The target is a UPF0033 domain-containing protein from Catenovulum, possibly a single domain of it: MEIDQFIDAVGLACPMPILKFKQNTKTLATGSIVKVTTSDPDSVNDFNAYSKHKGYRIIDRSVGSNLFEFIIQI

The starting nanobody, numbered sequentially along its chain, is: QVQLVESGGGLAQAGGSLRLSCAASGRTFEEYLFAWFRQPPGKEREFVAAGGSPIFKAYYADSVKGRFTISRDNAKNTVYLQMNSLKPEDTAVYYCAAFDLDSDDSDDDDFYWGQGTQVTVSS

A model of the two together, with the target as the first chain:
Amino acid sequence: MEIDQFIDAVGLACPMPILKFKQNTKTLATGSIVKVTTSDPDSVNDFNAYSKHKGYRIIDRSVGSNLFEFIIQI
Amino acid sequence: QVQLVESGGGLAQAGGSLRLSCAASGRTFEEYLFAWFRQPPGKEREFVAAGGSPIFKAYYADSVKGRFTISRDNAKNTVYLQMNSLKPEDTAVYYCAAFDLDSDDSDDDDFYWGQGTQVTVSS
């Protein structure tokens, strides 16, 4: 699976990772695959809620103690 | 679009309280994530609190957790920041901001901003 865009949101407190995600994906085509990295554990619930709101699909999720990764199809 | 007007700033003593108000006018209040930012003297604007979206919970900068509370009154189209246990380092111009969660227009501003309200906390 090829990643069309990487978004580094490590070091950003919520809700800033969502805002960065929205800003960086505005011009991507429907179906694009985006990988997002974050460090705030609240980002897990934010990306779940935002993806549900927008109709995006979370393909994969990796949860560490201070490092979170999401692969999202928009 | 949305227009934002802050009020409620002023002078407080350390340990005191203030409540800031942000009146939102324009359309669709529920589409926006509302936030408070502040700019201390000689420093860059920094995040304080965000809340008031049907999607997300309230978030706070570590420096204000437990002291500040963001709230929202949908009937009045108003966002509040309750500031308790104030410290001199809370001195700043406080800005209300709104982020449009649903717009896909790449030319839109990231945030809509108010004009700011000064908060000064003396020791």

All structures and effects on binding described here are computed predictions, not laboratory measurements.

What happens when the nanobody receives p.Ile55Asn in CDR2 with p.Phe99Trp and p.Leu101Trp in CDR3? Predicted affinity falls sharply, and the starting design remains the template. In it, Ile55 rests against target Ala49 and His53, Phe99 lies on Leu19, Lys22 and Gln23, and the Leu101 backbone hydrogen-bonds to Tyr50. The variant cannot be placed reliably, and the effects of added polarity and added bulk cannot be separated.

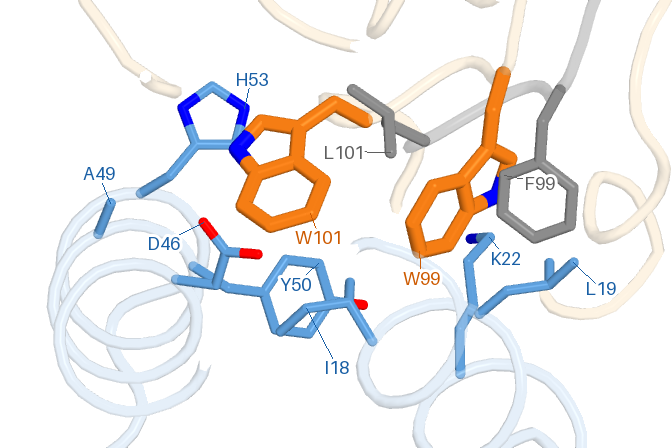
Changes p.Phe99Trp and p.Leu101Trp near target Leu19, Lys22, Tyr50 and His53, with old side chains gray, new ones orange and target residues blue. Here and below, any dashes link polar atoms that lie close in one sampled model; the discussion ignores those that don't recur across predictions.

What does p.Asp109Met do in CDR3? Predicted affinity is essentially unchanged, so the template stays. Neither the acid nor the methionine makes lasting contact with the target.

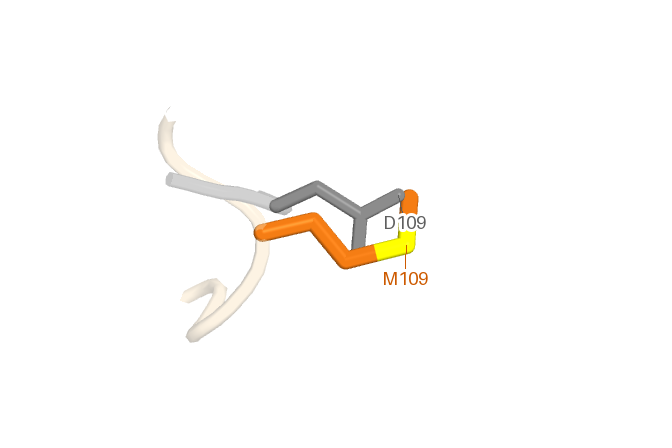
Change p.Asp109Met, with no target residue close enough to show.

How does p.Tyr59Gln in CDR2 fare? It is predicted to impair binding and is dropped. The tyrosine contacts target Cys14, Pro15, Asp42 and Asp46, hydrogen-bonding to the last, whereas the variant has no dependable pose. Glutamine can also form hydrogen bonds, but probably cannot replace the ring's broad surface.

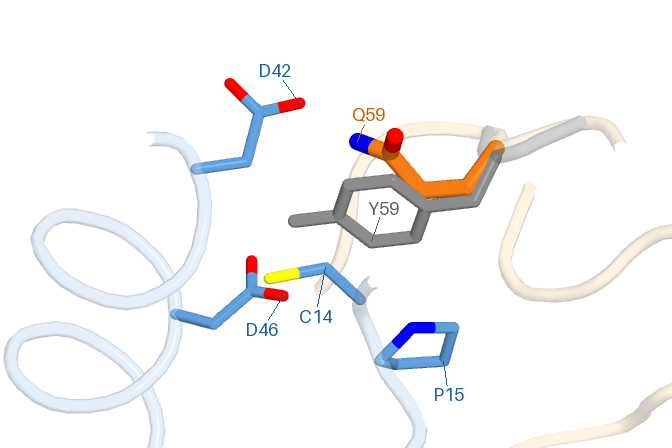
Change p.Tyr59Gln beside target Cys14, Pro15, Asp42 and Asp46.

What about combining p.Ile55Trp, p.Asp100Trp, p.Leu101Trp and p.Phe111Ile? Predicted affinity decreases steeply, and the set is discarded. In the template, Ile55 meets target Ala49 and His53, the backbones of Asp100 and Leu101 bond to Lys22 and Tyr50 respectively, and Phe111 covers Leu19. The tryptophans may crowd the interface, but the variant's placement is too uncertain to tell.

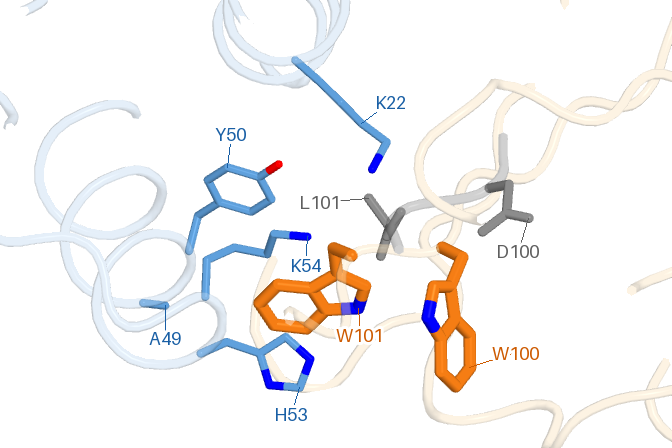
Changes p.Leu101Trp and p.Asp100Trp near target Lys22, Tyr50, His53 and Lys54.

What does p.Leu101Arg do on its own? This step is predicted to impair binding severely and is not kept. Leucine's backbone bond to target Tyr50 gives way to no clear pose. Arginine has the same backbone, so its length or its positive charge, near target Lys22 and Lys54, is the likely problem.

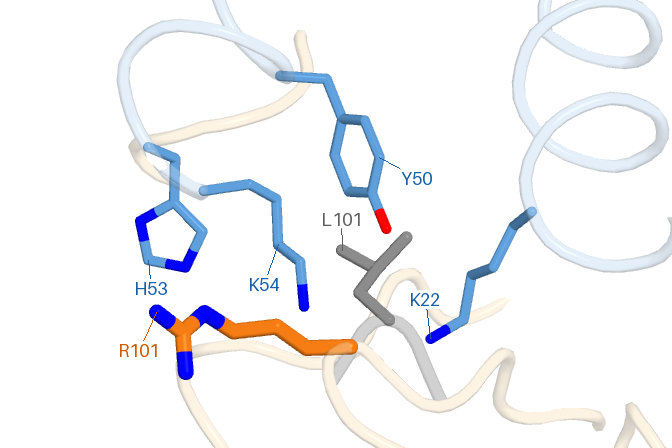
Change p.Leu101Arg among target Lys22, Tyr50, His53 and Lys54.

How does the nanobody respond to p.Phe56Arg with p.Asp102Glu, p.Asp104Glu and p.Asp105His? Predicted affinity falls a long way, and the template stands. Its Phe56 nestles against target Ile18, Asp46 and Tyr50, Asp102 hydrogen-bonds to His53, Asp104 pairs with Lys54, and Asp105 grazes Lys26. The variant finds no settled position. Putting a charge into the largely nonpolar site of Phe56 is one possible cause.

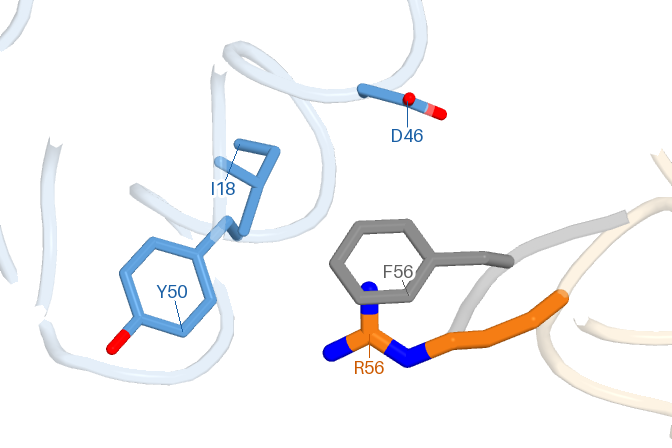
Change p.Phe56Arg near target Ile18, Asp46 and Tyr50, with the variant overlaid on the earlier pose.

What follows from p.Lys57Pro in CDR2 with p.Asp100Asn, p.Ser106Pro and p.Asp109Met in CDR3? Predicted affinity rises, and this variant becomes the template. Met109 now lies against target Lys22 and Lys26, whose hydrocarbon stems suit methionine, and forms a backbone hydrogen bond with Gln23. Asn100 keeps the backbone bond to Lys22. Pro57 gives up a salt bridge to Asp42 and only brushes Asp46, while Pro106 loses serine's faint contacts with Lys26 and Thr27. Since p.Asp109Met alone made no difference, the gain appears to need at least one of the other changes.

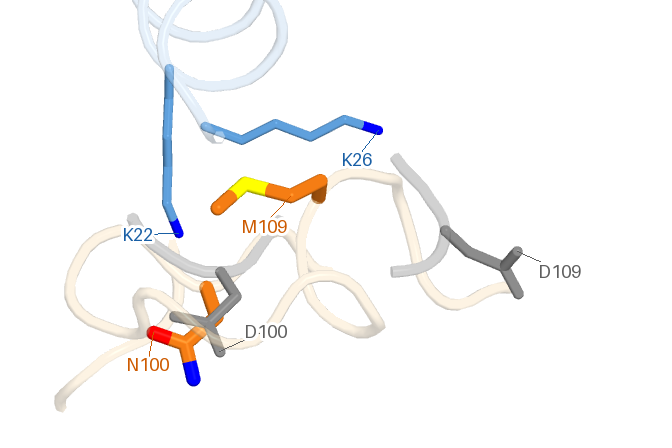
Changes p.Asp109Met and p.Asp100Asn near target Lys22 and Lys26, with the earlier binder overlaid on the variant's pose.

What is the effect of p.Gly52Gln and p.Ser53Thr in CDR2 together with p.Phe99Thr? They are predicted to improve binding, and all are carried forward. Nanobody positions 52 and 53 stay clear of the target, while Thr99 trades the ring's packing on Leu19, Lys22 and Gln23 for a hydrogen bond to Lys22.

Elsewhere, framework Phe37 reaches target Met16, the Leu101 backbone switches from Tyr50 to His53, and the Ser103 backbone bonds to Lys54. Nanobody Leu33 leaves target Pro15, and Tyr59 leaves Asp42. The smaller threonine may let the loop settle differently, though no step tests it alone.

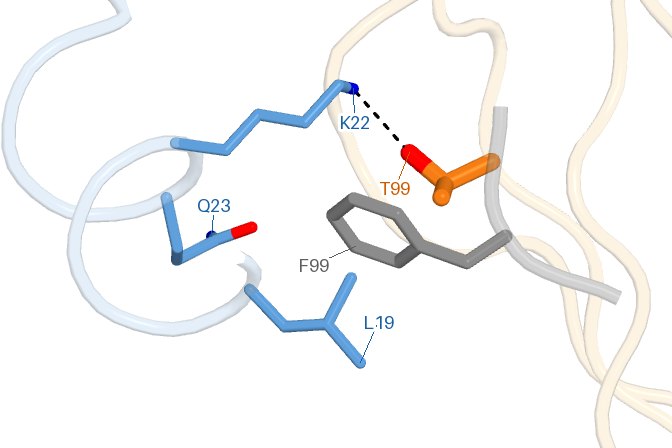
Change p.Phe99Thr beside target Leu19, Lys22 and Gln23.

How do p.Phe56Met, p.Asn100Ser and p.Ser103Leu play out? Predicted affinity decreases greatly, so none is adopted. The template has Phe56 against target Ile18, Asp46 and Tyr50, with backbone bonds from Asn100 to Lys22 and Ser103 to Lys54, but the variant yields no trustworthy complex. Flexible methionine may be a poor substitute for a flat ring, although either CDR3 change could be responsible.

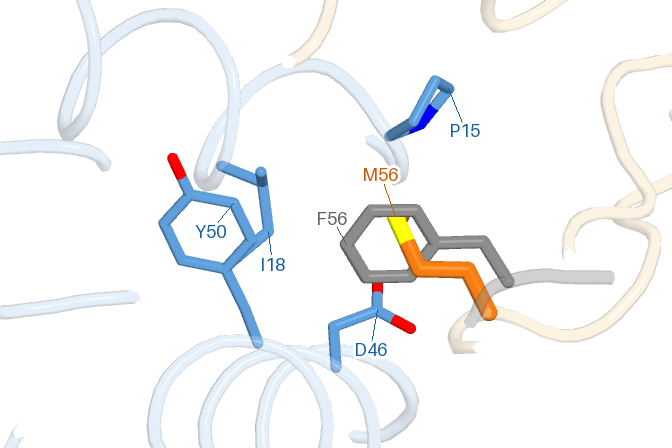
Change p.Phe56Met near target Pro15, Ile18, Asp46 and Tyr50.

Does p.Pro54Ser in CDR2 alter anything? Predicted affinity holds about level, and proline stays. Neither residue engages the target steadily, and the loop apparently tolerates losing proline's rigidity.

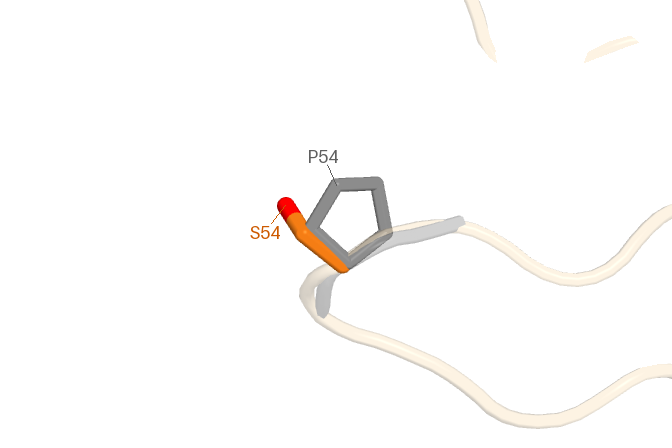
Change p.Pro54Ser, with no target residue within drawing range.

What comes of p.Leu101Tyr? It is predicted to impair binding heavily and is set aside. The backbone bond to target His53 disappears, and the tyrosine only skims Lys22 and Tyr50. Nanobody Thr99 and Met109 lose hydrogen bonds to Lys22, as does Ser103 to Lys54, although Tyr59 and Asp102 gain some packing. Together with the arginine result, this suggests that larger side chains here unseat the loop.

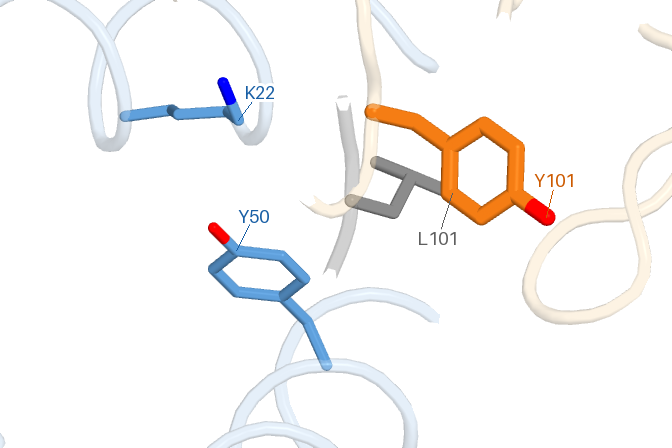
Change p.Leu101Tyr near target Lys22 and Tyr50.

And p.Phe111Leu, toward the end of CDR3? Predicted affinity increases, making this the new template. Leucine has only slight contact with target Leu19, where phenylalanine sat firmly. Meanwhile, nanobody Tyr59 regains Asp42 and Thr99 presses against Lys22, though Met109 loses a backbone bond to that lysine. A smaller nonpolar residue may let its neighbors fit better, but the contacts do not clearly explain the gain.

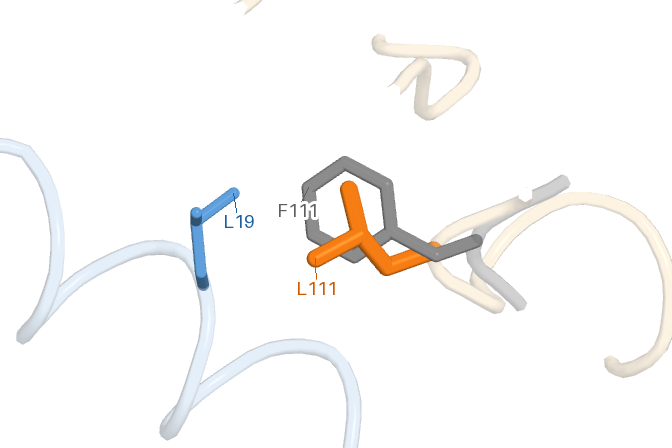
Change p.Phe111Leu beside target Leu19.

What if that position then takes p.Leu111Gln? Predicted affinity falls markedly, and leucine is retained. Glutamine touches target Leu19 just as lightly, but the hydrogen bonds from Thr99 to Lys22 and Leu101 to His53 vanish, along with the contact of Tyr59 with Asp42. New contacts with target Leu19, Gln23 and Lys26 evidently do not compensate. A nonpolar side chain may be needed here to support the loop.

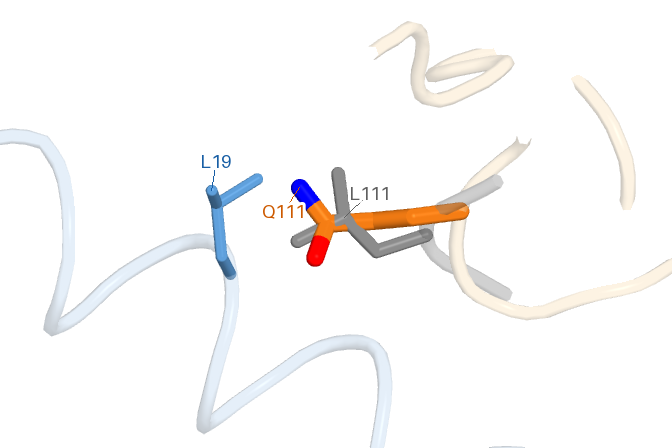
Change p.Leu111Gln beside target Leu19.

What does p.Asp107Gly bring to CDR3? Predicted affinity scarcely moves, and the template is unchanged. The position has no persistent target contact before or after, so its charge seems dispensable.

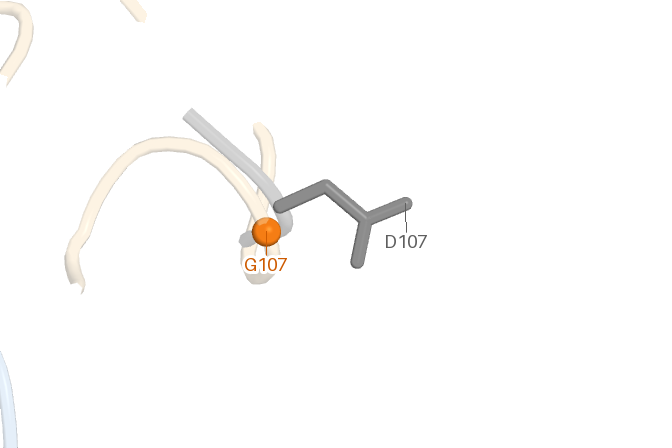
Change p.Asp107Gly, with no target residue near enough to appear.

What happens when p.Asp102Ser, p.Asp104Asn and p.Asp108Asn neutralize part of CDR3? Binding is predicted to stay much the same, and the aspartates remain. Ser102 preserves the hydrogen bond to target His53 and the backbone bond to Lys54. Asn104 replaces the salt bridge to Lys54 with a hydrogen bond, and position 108 still just grazes Lys22. Neutral polar groups seem to serve about as well as acids here.

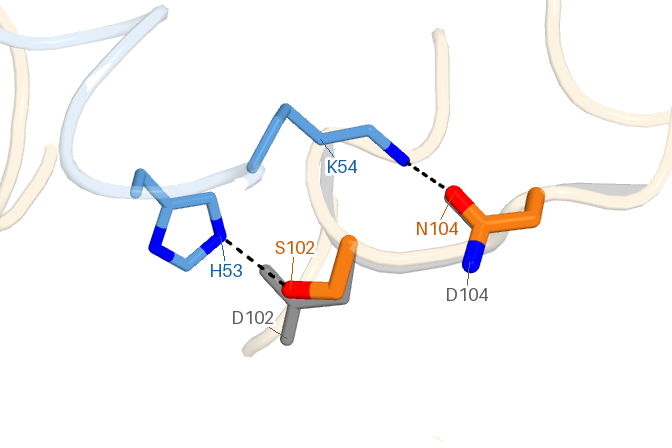
Changes p.Asp102Ser and p.Asp104Asn near target His53 and Lys54.

How does p.Ala50Tyr in CDR2 turn out? A large decrease in predicted affinity rules it out. Alanine sits against target Pro15, and the tyrosine adds contact with Cys14 and a hydrogen bond to Asp46. However, Phe47 loses target Met16, Phe56 loses Ile18, and Tyr59 loses Pro15. The new ring probably displaces aromatic neighbors that contribute more than it does.

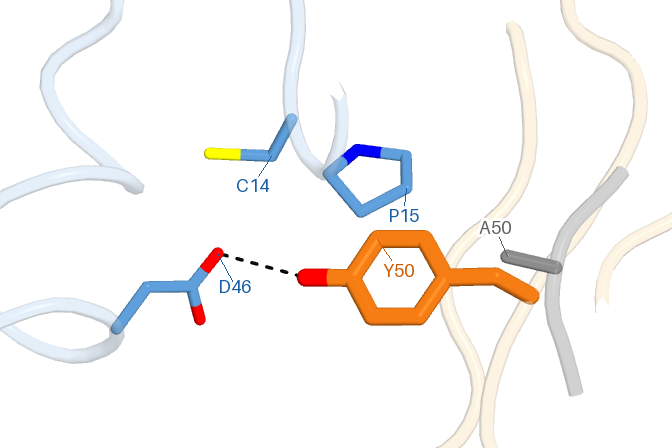
Change p.Ala50Tyr beside target Cys14, Pro15 and Asp46.

What results from p.Ile55Phe, p.Phe56Leu, p.Tyr59Phe and p.Asp110Gly together? Predicted affinity falls substantially, and the template stays. Phe55 adds target Tyr50 to its contacts, but Leu56 loses Ile18 and Tyr50, keeping only Asp46. Phe59 lacks the hydroxyl that bonded to Asp46, and Gly110 cannot keep aspartate's salt bridge to Lys26. The Leu101 backbone also shifts from target His53 to Lys54. Any of these could contribute.

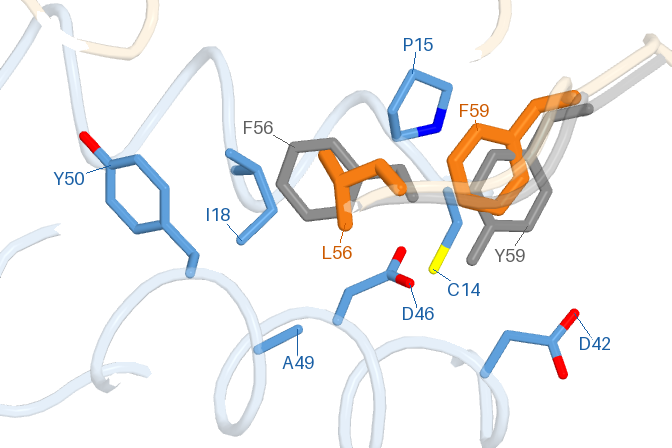
Changes p.Tyr59Phe and p.Phe56Leu near target Cys14, Pro15, Ile18, Asp42, Asp46 and Tyr50.

What is the effect of p.Glu30Ser in CDR1? Predicted affinity decreases, so glutamate stays. Neither residue holds a contact with the target, which leaves the result unexplained.

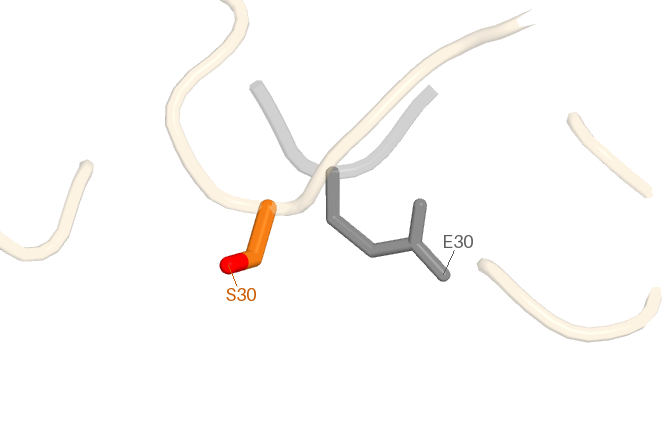
Change p.Glu30Ser, with no target residue close enough to draw.

Which design comes out best overall? It is the template carrying p.Gly52Gln, p.Ser53Thr, p.Lys57Pro, p.Phe99Thr, p.Asp100Asn, p.Ser106Pro, p.Asp109Met and p.Phe111Leu. Its interface is modelled with confidence, and its predicted affinity is far above that of the starting design.

Its sequence is: QVQLVESGGGLAQAGGSLRLSCAASGRTFEEYLFAWFRQPPGKEREFVAAGQTPIFPAYYADSVKGRFTISRDNAKNTVYLQMNSLKPEDTAVYYCAATNLDSDDPDDMDLYWGQGTQVTVSS

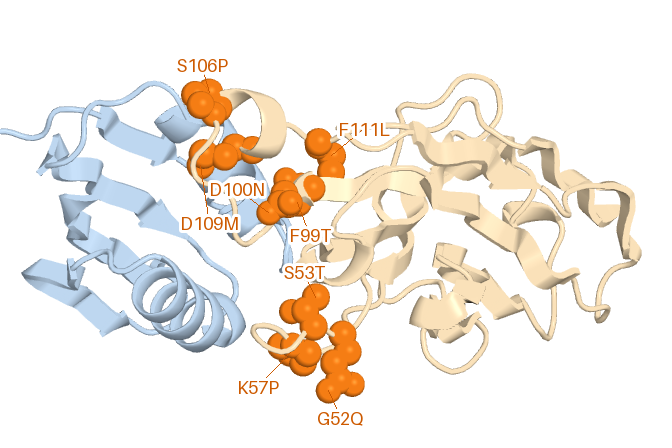
The whole final complex, with the target pale blue, the nanobody pale orange and side chains that differ from the start as orange spheres.

So what does this target want from a binder? The predictions favor aromatic and nonpolar cover for target Cys14, Pro15, Met16, Ile18 and Tyr50, supplied by nanobody Phe37, Phe47, Phe56 and Tyr59 with a small Ala50 among them. Tyr59 also hydrogen-bonds to target Asp46, and Ile55 covers Ala49 and His53.

Along target Lys22, Lys26, His53 and Lys54, they favor a CDR3 that bonds through its backbone at positions 100 to 103. It offers polar side chains at 99, 102 and 104, the latter two not necessarily charged, and leucines at 101 and 111. Pro106, Met109 and acidic Asp110 meet target Lys26.

The predictions argue against arginine or tyrosine at nanobody position 101, tyrosine at 50, glutamine at 59 or 111, and serine at 30. Replacing Phe56 also looks risky, though it is tested only alongside other changes.